# Reading a nanobody's grip on an ArsR-family regulator

The surface covered here is a patch on an ArsR family transcriptional regulator from Candidatus Bathyarchaeota archaeon, where two helices, a strand and a loop lie side by side. The binder is a nanobody that reaches it with two loops, CDR1 and CDR3. Nothing described here has been made or tested in a laboratory: the structures are computed, and every binding effect is a prediction.

Target sequence: MTGACMSQNILLKVKLFSAFAHPVRLRILEELKKKEMCVSELVGSIKNVSQSQVSNHLICLRDCGLVSSRREWRRVYYRLADPKVGELLEVADELLPKVSERVGKCVDIEKGRRVDV

Starting nanobody: QVQLVESGGGLVQPGGSLRLSCAASGFRLNKSALGWFRQDPGKEREFVAALRWSDGRTAYADSVKGRFTISRDNAKNTLYLQMNNPKPEDTAVYYCARGLTEYLSDSRTAYYYWGQGTQVTVSS

The predicted pose of the binder on its target:
Amino acid sequence: MTGACMSQNILLKVKLFSAFAHPVRLRILEELKKKEMCVSELVGSIKNVSQSQVSNHLICLRDCGLVSSRREWRRVYYRLADPKVGELLEVADELLPKVSERVGKCVDIEKGRRVDV
Amino acid sequence: QVQLVESGGGLVQPGGSLRLSCAASGFRLNKSALGWFRQDPGKEREFVAALRWSDGRTAYADSVKGRFTISRDNAKNTLYLQMNNPKPEDTAVYYCARGLTEYLSDSRTAYYYWGQGTQVTVSS
């Protein structure tokens, strides 16, 4: 276990970034930067997503440790599990103006095709 | 590292004035809303005032409008709460709070960073 620390850390980081890498999950995380929200509030804010889609993505985000939840009365409220999640999104926003044209045309290395934005 | 440190609490007479300070540091302060909340023992934190750092826009709880003023000093990275004409019911621990966005909110759940608090006591 200790002898594999660096390779495990890289794989964990890949899984962490993969948890961010979905349009709906990114939108959820951006909304939760503002305040705690339940599923219906998120559905209202994101548009063009179903309640089941938001719920499934929240389960994924919670399982990855990016959001946490608490029950209040008959609803479950979600928030960022750690403000560093929000800070990471902010750093990405700072980087985007510098690289946006190139990112919009980059190749999805795992799929071997260009992903235009 | 985001840090919030309150100071300036203490005893004040009704009708007097007191200024609370919050030294704010860390990532992207200029992209944040900051606020003051207060708490009586056994109760949840209550909104007092908030300020958007970038342009200074403010929001106030009805109970403090006209008496308290929130402001900031960009050069010192310091948030202030000027408490004029305080009343005994303003006695509480006052907390500085900071959000991750510029969204001005009166809900404690919009704020992810909190100071340790400073006691304000208004003598009766």
């Amino acid at each position: 276990m200790t002898g594999a620390c660096m390779s495990q850390n890289i794989l964990l980081k890949v899984k962490l970034f993969s948890a961010f890498a979905h349009p709906v999950r990114l939108r959820i995380l951006e909304e939760l930067k503002k305040k705690e929200m339940c599923v219906s509030e998120l559905v209202g804010s994101i548009k063009n997503v179903s309640q089941s889609q938001v719920s499934n993505h929240l389960i994924c985000l919670r399982d990855c440790g990016l959001v946490s939840s608490r029950r209040e009365w008959r609803r479950v409220y979600y928030r960022l599990a750690d403000p560093k999640v929000g800070e990471l999104l902010e750093v990405a926003d700072e980087l985007l103006p510098k690289v946006s044209e190139r990112v919009g045309k980059c190749v999805d290395i795992e799929k071997g095709r260009r992903v235009d934005v | 590292q985001v840090q919030l440190v309150e100071s300036g609490g203490g005893l004040v007479q009704p009708g007097g004035s007191l200024r609370l300070s919050c030294a704010a540091s860390g990532f992207r302060l200029n992209k944040s809303a900051l606020g003051w909340f207060r708490q009586d023992p056994g109760k949840e934190r209550e909104f007092v005032a908030a300020l958007r750092w970038s342009d200074g826009r403010t929001a106030y709880a009805d109970s403090v409008k006209g008496r308290f003023t929130i402001s900031r000093d960009n050069a010192k990275n310091t948030l202030y709460l000027q408490m004029n004409n305080p009343k005994p019911e303003d006695t509480a621990v006052y907390y500085c709070a900071r959000g991750l966005t510029e969204y001005l909110s009166d809900s404690r759940t919009a704020y992810y960073y909190w100071g340790q608090g400073t006691q304000v006591t208004v003598s009766s």

Residues are counted straight along each chain, not by an antibody scheme. On the target, Leu32 and Lys33 sit in one helix, followed by a loop with Lys35 and Glu36. Arg79 and Leu80 belong to a strand, and Pro83, Glu87, Glu90, Val91 and Glu94 line a second, acidic helix. In the starting design, CDR1 lies against the acidic helix, while CDR3 covers the rest and also reaches Pro83 and Glu87.

Each variant is built on the reference, meaning the best design so far, and replaces it only if it is predicted to bind better.

## The strand and the acidic helix

What happens when the binder's Tyr112, in CDR3, loses its side chain through Tyr112→Gly? This variant is expected to be a much weaker binder, so the starting design remains the reference. Tyr112 hydrogen-bonds to the backbone of the target's Leu32 and Leu80 and packs against Lys33, Arg79 and Leu80. With glycine, the model finds no bound arrangement it can trust. Probably too much contact goes at once, since glycine has no side chain to replace any of it.

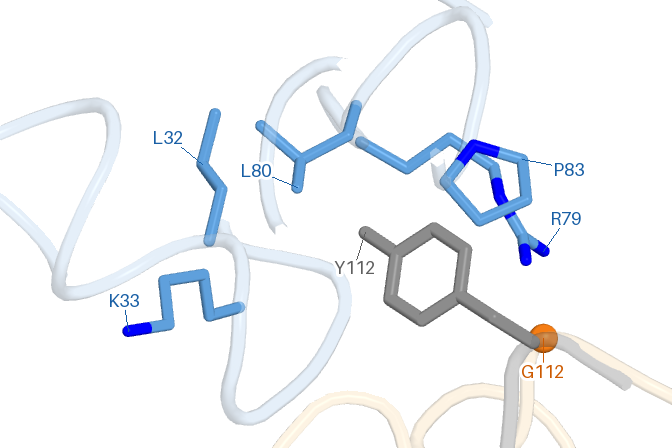
Close-up of Tyr112→Gly laid onto the earlier design's pose, old side chain gray and new one orange, with target residues Leu32, Lys33, Arg79, Leu80 and Pro83 in blue. Each close-up shows one of several predicted models, with close polar atoms joined by dashes; the text goes by what most predictions agree on, which may be fewer bonds.

Can an aromatic residue stand in for the CDR1 arginine, as in Arg28→Tyr? The predicted effect is strongly negative, and the reference is unchanged. Arg28 packs on the target's Glu90 and Glu94 and forms salt bridges with both; the variant has no reliable modelled pose. Tyrosine is neutral, so the likely cost is the loss of charge pairing with an acidic helix.

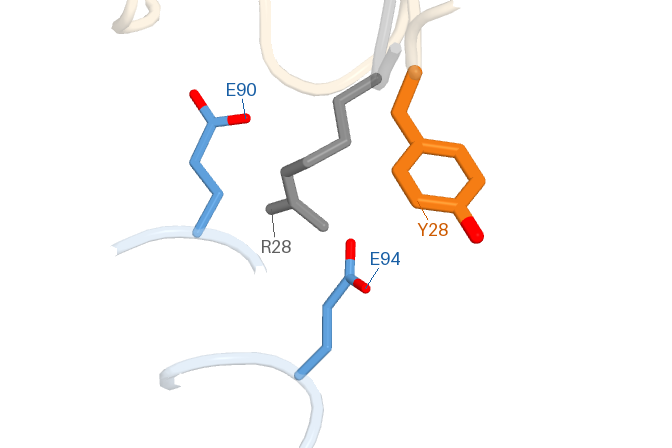
Close-up of Arg28→Tyr beside target residues Glu90 and Glu94.

What if three contact residues change together, with Arg28→Gln, Tyr112→Ser and Tyr113→Phe? The combination is expected to hurt badly, and it is set aside. The reference has salt bridges at Arg28, the broad Tyr112 contact, and Tyr113 packing on Pro83 while hydrogen-bonding to Glu87. The variant yields no dependable pose. Glutamine lacks arginine's charge, serine is far smaller than tyrosine, and phenylalanine lacks the hydroxyl, but the separate costs cannot be told apart.

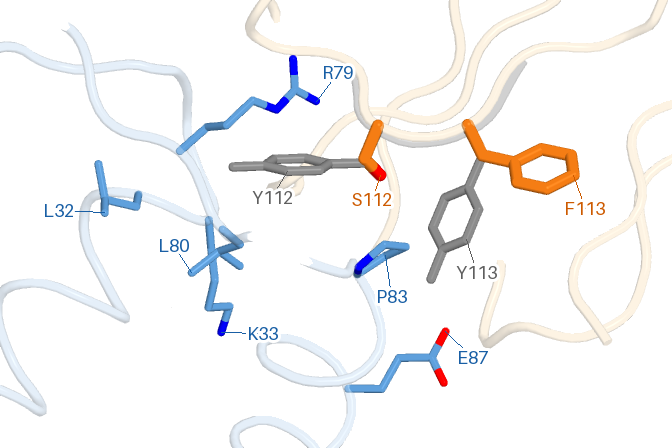
Close-up of Tyr112→Ser and Tyr113→Phe laid onto the earlier design's pose, with target residues Leu32, Lys33, Arg79, Leu80, Pro83 and Glu87.

Does a different trio, Phe27→Leu, Tyr112→Trp and Tyr113→Asn, fare differently? It too is expected to be a far weaker binder, leaving the reference in place. Phe27, in CDR1, packs on the target's Glu87, Glu90 and Val91, while the two tyrosines make the contacts already described. No confident placement emerges for the new side chains. One plausible factor is the loss of aromatic surface at 27 and 113, though the trio hides which swap matters most.

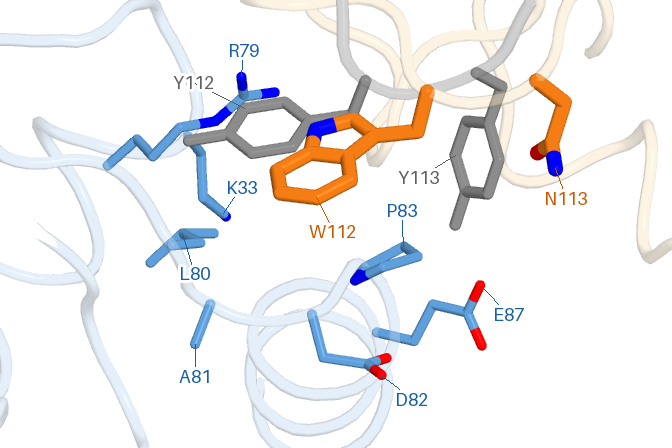
Close-up of Tyr112→Trp and Tyr113→Asn near target residues Lys33, Arg79, Leu80, Ala81, Asp82, Pro83 and Glu87.

## The lysine-rich helix end and its loop

The target shows several lysines here, so what do three acids in CDR3 do, as Tyr103→Glu, Thr109→Glu and Ala110→Glu? Together they are predicted to weaken binding greatly, and the reference stands. Before the swaps, Tyr103 only grazes Lys34, Thr109 packs on Glu36 and Ala110 packs on Lys35. Afterwards the pose cannot be trusted. Glu109 may be repelled by the target's Glu36, but the grouped result does not prove it.

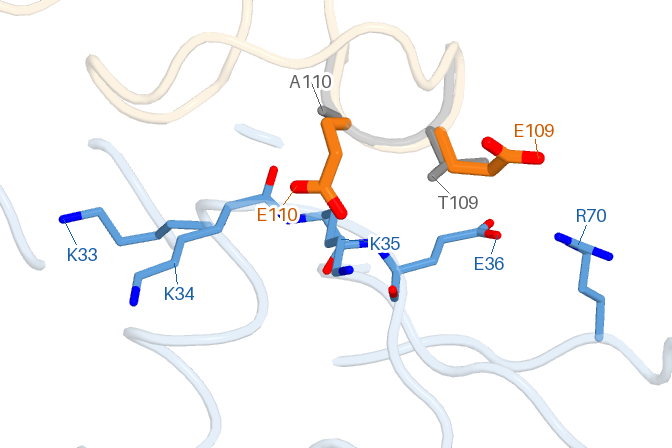
Close-up of Thr109→Glu and Ala110→Glu laid onto the earlier design's pose, with target residues Lys33, Lys34, Lys35, Glu36 and Arg70.

And a single acid a little earlier in the loop, Ser107→Asp? This one is expected to help, and it becomes the new reference. Ser107 has no steady contact with the target, whereas Asp107 lightly touches Lys35, where opposite charges may attract. Elsewhere, Thr109 gains a side-chain hydrogen bond to the backbone of Glu36, and Tyr112 now also packs on Pro83.

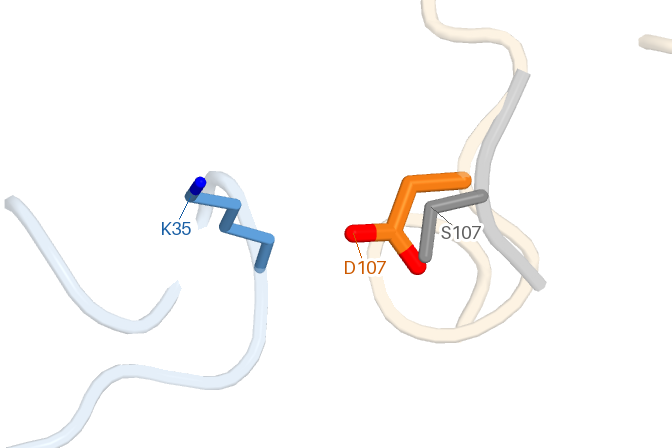
Close-up of Ser107→Asp beside target residue Lys35.

## The centre of CDR3

Is a larger aromatic ring welcome at the strand, with Tyr112→Trp made alone? The predicted effect is strongly negative, so Tyr112 is kept. Trp112 still packs on Arg79, Leu80 and Pro83 and adds Asp82, but it loses Lys33 and the hydrogen bonds to the backbone of Leu32 and Leu80. The backbone of Thr109 gains a hydrogen bond to Arg79, while Phe27 loses Glu90 and Leu100 loses Lys33. Tryptophan's greater size probably disturbs the fit, and its added packing does not make up for that.

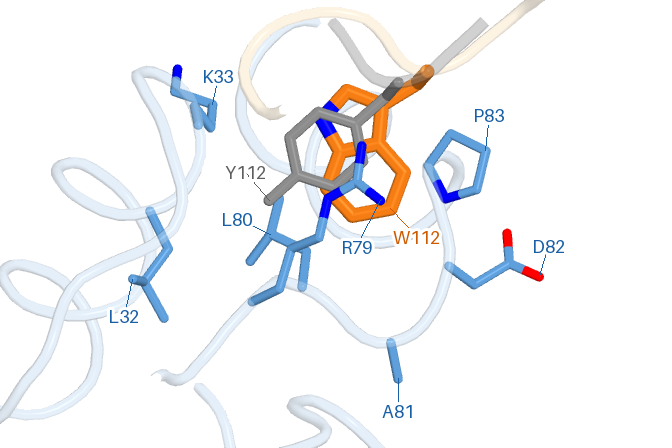
Close-up of Tyr112→Trp among target residues Leu32, Lys33, Arg79, Leu80, Ala81, Asp82 and Pro83.

Can the neighbouring leucine of CDR3 be made aromatic, by Leu100→Tyr? The variant is expected to be a much weaker binder and is not adopted. Leu100 packs on the target's Lys33, Pro83 and Gly86, and no convincing pose survives the swap. Tyrosine is bulkier and more polar, so it may not fit where leucine does.

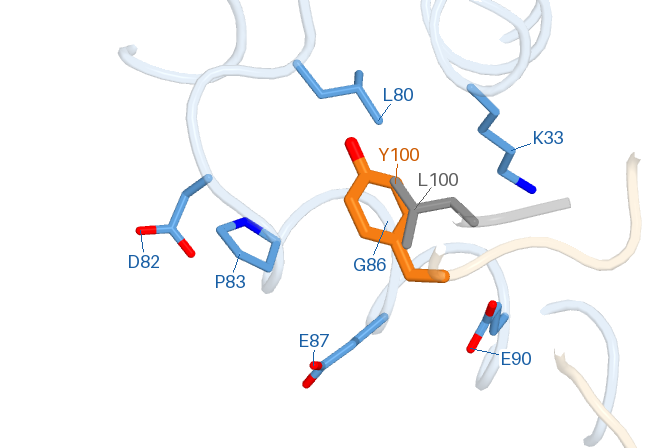
Close-up of Leu100→Tyr near target residues Lys33, Leu80, Asp82, Pro83, Gly86, Glu87 and Glu90.

How much rests on polar groups in this loop, if Asp107→Ala, Tyr111→Phe and Tyr112→Phe are combined? The trio is expected to hurt severely, and the reference does not move. It removes an acid that touches Lys35, a tyrosine that brushes Arg79, and the hydroxyl of Tyr112. The modelled complex is no longer dependable. Phenylalanine cannot make the side-chain hydrogen bonds of Tyr112, which is a likely contributor, but the other two swaps may matter as well.

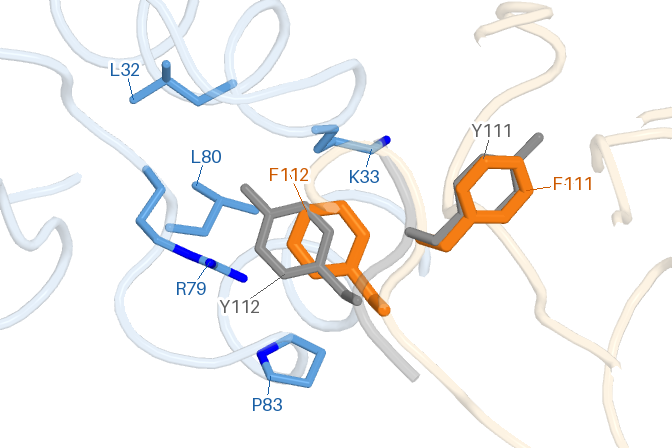
Close-up of Tyr112→Phe and Tyr111→Phe with target residues Leu32, Lys33, Arg79, Leu80 and Pro83.

What if the positive charge in CDR1 is kept while CDR3 gets larger rings, through Arg28→Lys, Thr109→Tyr and Tyr112→Trp? The predicted effect is again strongly negative, and none of the swaps is carried forward. Arg28 pairs with Glu90 and Glu94, Thr109 holds Glu36, and Tyr112 spans the strand; the variant gives no pose to rely on. Trp112 alone is already predicted to be very costly, so this result says little about Lys28 or Tyr109.

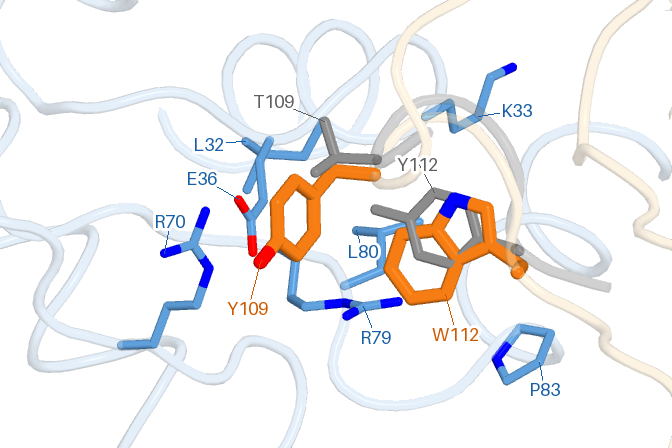
Close-up of Tyr112→Trp and Thr109→Tyr with target residues Leu32, Lys33, Glu36, Arg70, Arg79, Leu80 and Pro83.

## The edges of CDR3 and CDR1

What does Thr109→Tyr do by itself? It is expected to give a weaker binder, though the drop is less severe than for Trp112, and Thr109 stays. Tyr109 packs on Glu36, Arg70 and Arg79, a wider contact than before, but the hydrogen bond to the backbone of Glu36 is gone. Tyr103 gains packing on Lys35, Tyr112 loses Lys33, and Asp107 ends up close to the like-charged Glu36. The larger side chain probably shifts the loop at the expense of better contacts.

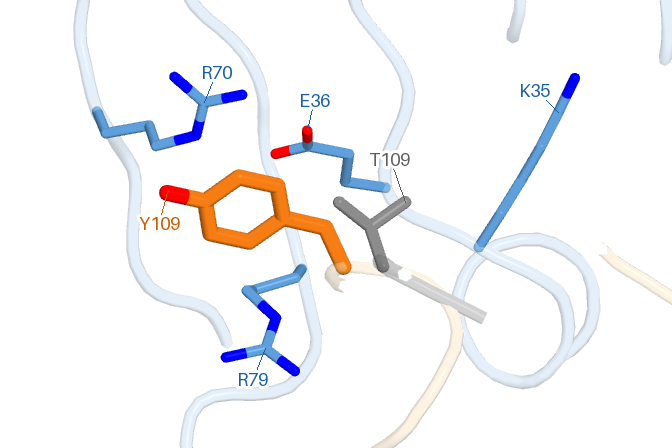
Close-up of Thr109→Tyr near target residues Lys35, Glu36, Arg70 and Arg79.

Does CDR1 need its aromatic residue, or will Phe27→Ser do? The predicted effect is about neutral, and the reference keeps Phe27. Serine makes no steady contact, so the packing on Glu87, Glu90 and Val91 disappears at no clear cost. That packing therefore seems to add little.

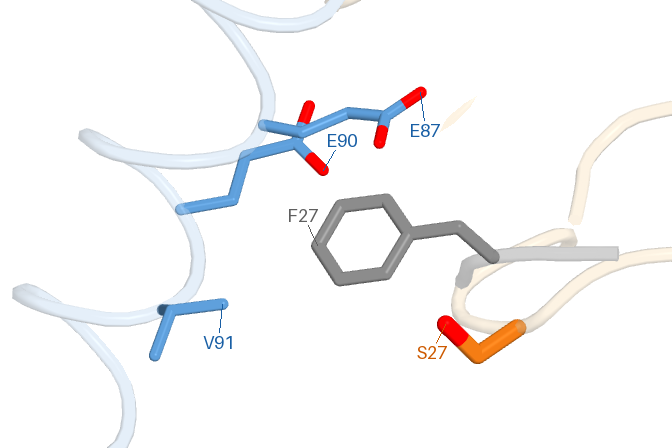
Close-up of Phe27→Ser beside target residues Glu87, Glu90 and Val91.

What of Tyr103→Glu without the other two acids? The variant is expected to be a stronger binder and becomes the reference. Tyr103 has no steady contact at this stage, while Glu103 just reaches Lys34. Attraction between opposite charges is a reasonable explanation, though the contact is slight.

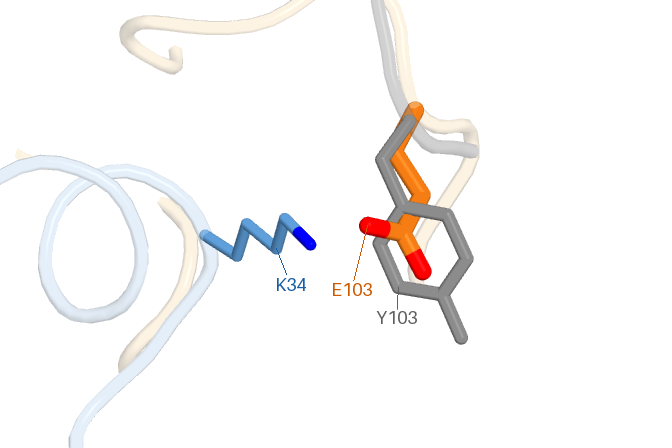
Close-up of Tyr103→Glu beside target residue Lys34.

Can residues at the rim be changed together, with Phe27→Pro and Leu29→Ile in CDR1 and Asp106→Ser in CDR3? The set is expected to help, and all three swaps enter the reference. Pro27 gives up the packing on Glu87, Glu90 and Val91, and neither Ile29 nor Ser106 steadily touches the target, as was true of the residues they replace. The contacts do not explain the gain, nor can it be assigned to any one swap.

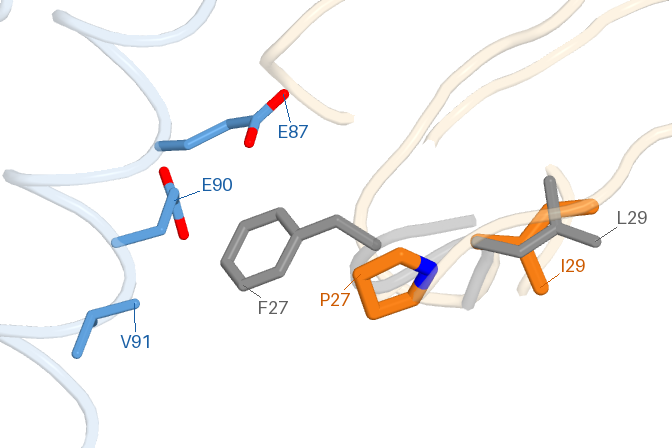
Close-up of Phe27→Pro and Leu29→Ile near target residues Glu87, Glu90 and Val91.

## Arg79 and the strand

Would an acid suit the spot beside the target's Arg79, as Tyr111→Asp? It is expected to hurt badly, and Tyr111 remains. In the reference, the backbone of Tyr111 hydrogen-bonds to Arg79; with aspartate, no trustworthy pose is found. Since that bond does not use the side chain, the contacts alone do not explain so large a loss.

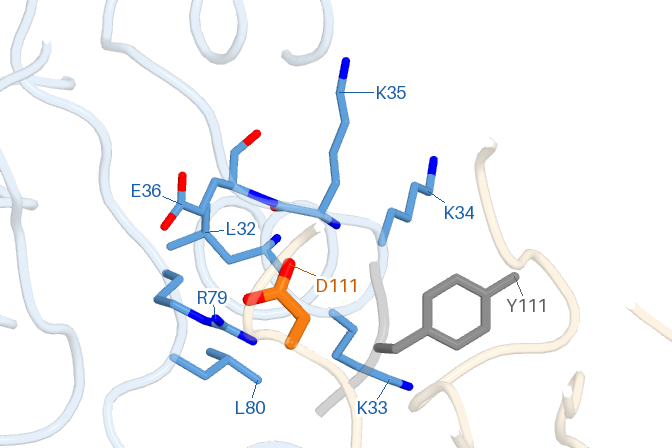
Close-up of Tyr111→Asp laid onto the earlier design's pose, with target residues Leu32, Lys33, Lys34, Lys35, Glu36, Arg79 and Leu80.

What follows from Arg28→Ser, Leu100→Val and Tyr112→Arg together? This variant is predicted to be a far weaker binder, and the reference is retained. Arg28 packs on Glu90 and pairs with Glu94, Leu100 packs on Lys33, Pro83 and Gly86, and Tyr112 keeps its wide contact. No solid pose replaces them. Arg112 would bring positive charge close to Lys33 and Arg79, a probable source of repulsion, but the three effects cannot be separated.

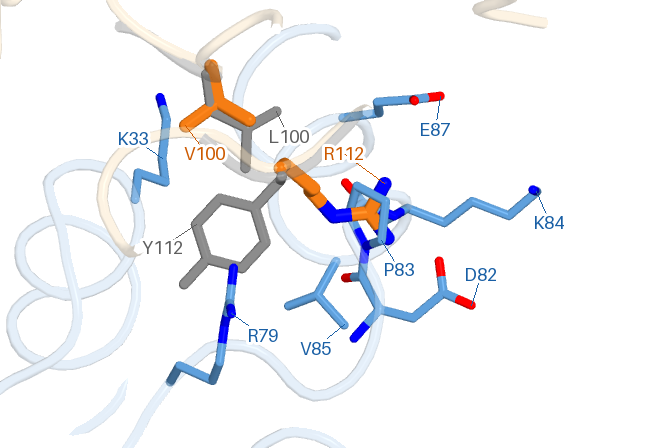
Close-up of Tyr112→Arg and Leu100→Val laid onto the earlier design's pose, with target residues Arg79, Asp82, Pro83, Lys33, Lys84, Val85 and Glu87.

The best design therefore carries Phe27→Pro, Leu29→Ile, Tyr103→Glu, Asp106→Ser and Ser107→Asp. It is expected to be a far stronger binder than the starting nanobody, with moderate confidence in its modelled interface.

Final nanobody: QVQLVESGGGLVQPGGSLRLSCAASGPRINKSALGWFRQDPGKEREFVAALRWSDGRTAYADSVKGRFTISRDNAKNTLYLQMNNPKPEDTAVYYCARGLTEELSSDRTAYYYWGQGTQVTVSS

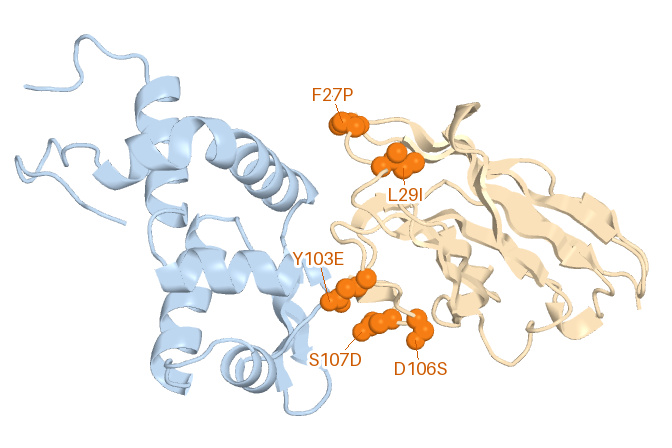
The whole final complex, target pale blue and binder pale orange, with the side chains that differ from the start as orange spheres.

## What this surface wants from a binder

The predictions favor a tyrosine at 112, which combines an aromatic ring with hydrogen bonds to the backbone of Leu32 and Leu80. Glycine and tryptophan each fail there alone in the predictions; serine, phenylalanine and arginine appear only in losing groups. They also favor leucine at 100, against Lys33, Pro83 and Gly86, over the larger tyrosine; valine is not tested alone.

Facing the acidic helix, a positive charge at 28 looks valuable. Neutral tyrosine is predicted to be very costly, while lysine remains unresolved. Tyr113, which meets Pro83 and Glu87, changes only within losing groups, so keeping it is the cautious choice. Tyr111 also seems worth keeping, although its contacts do not say why.

Near the lysines, single acids at 103 and 107 are favored, facing Lys34 and Lys35. Acids are not welcome everywhere, however: the group that also places them at 109 and 110 is predicted to fail. At 109, beside Glu36, the small, hydrogen-bonding threonine is preferred to tyrosine. Position 27 appears tolerant, since serine is neutral and proline belongs to a helpful set whose credit cannot be divided. Overall, the predictions favor keeping the central contacts and adjusting charge at the edges, while avoiding extra bulk at 100, 109 and 112.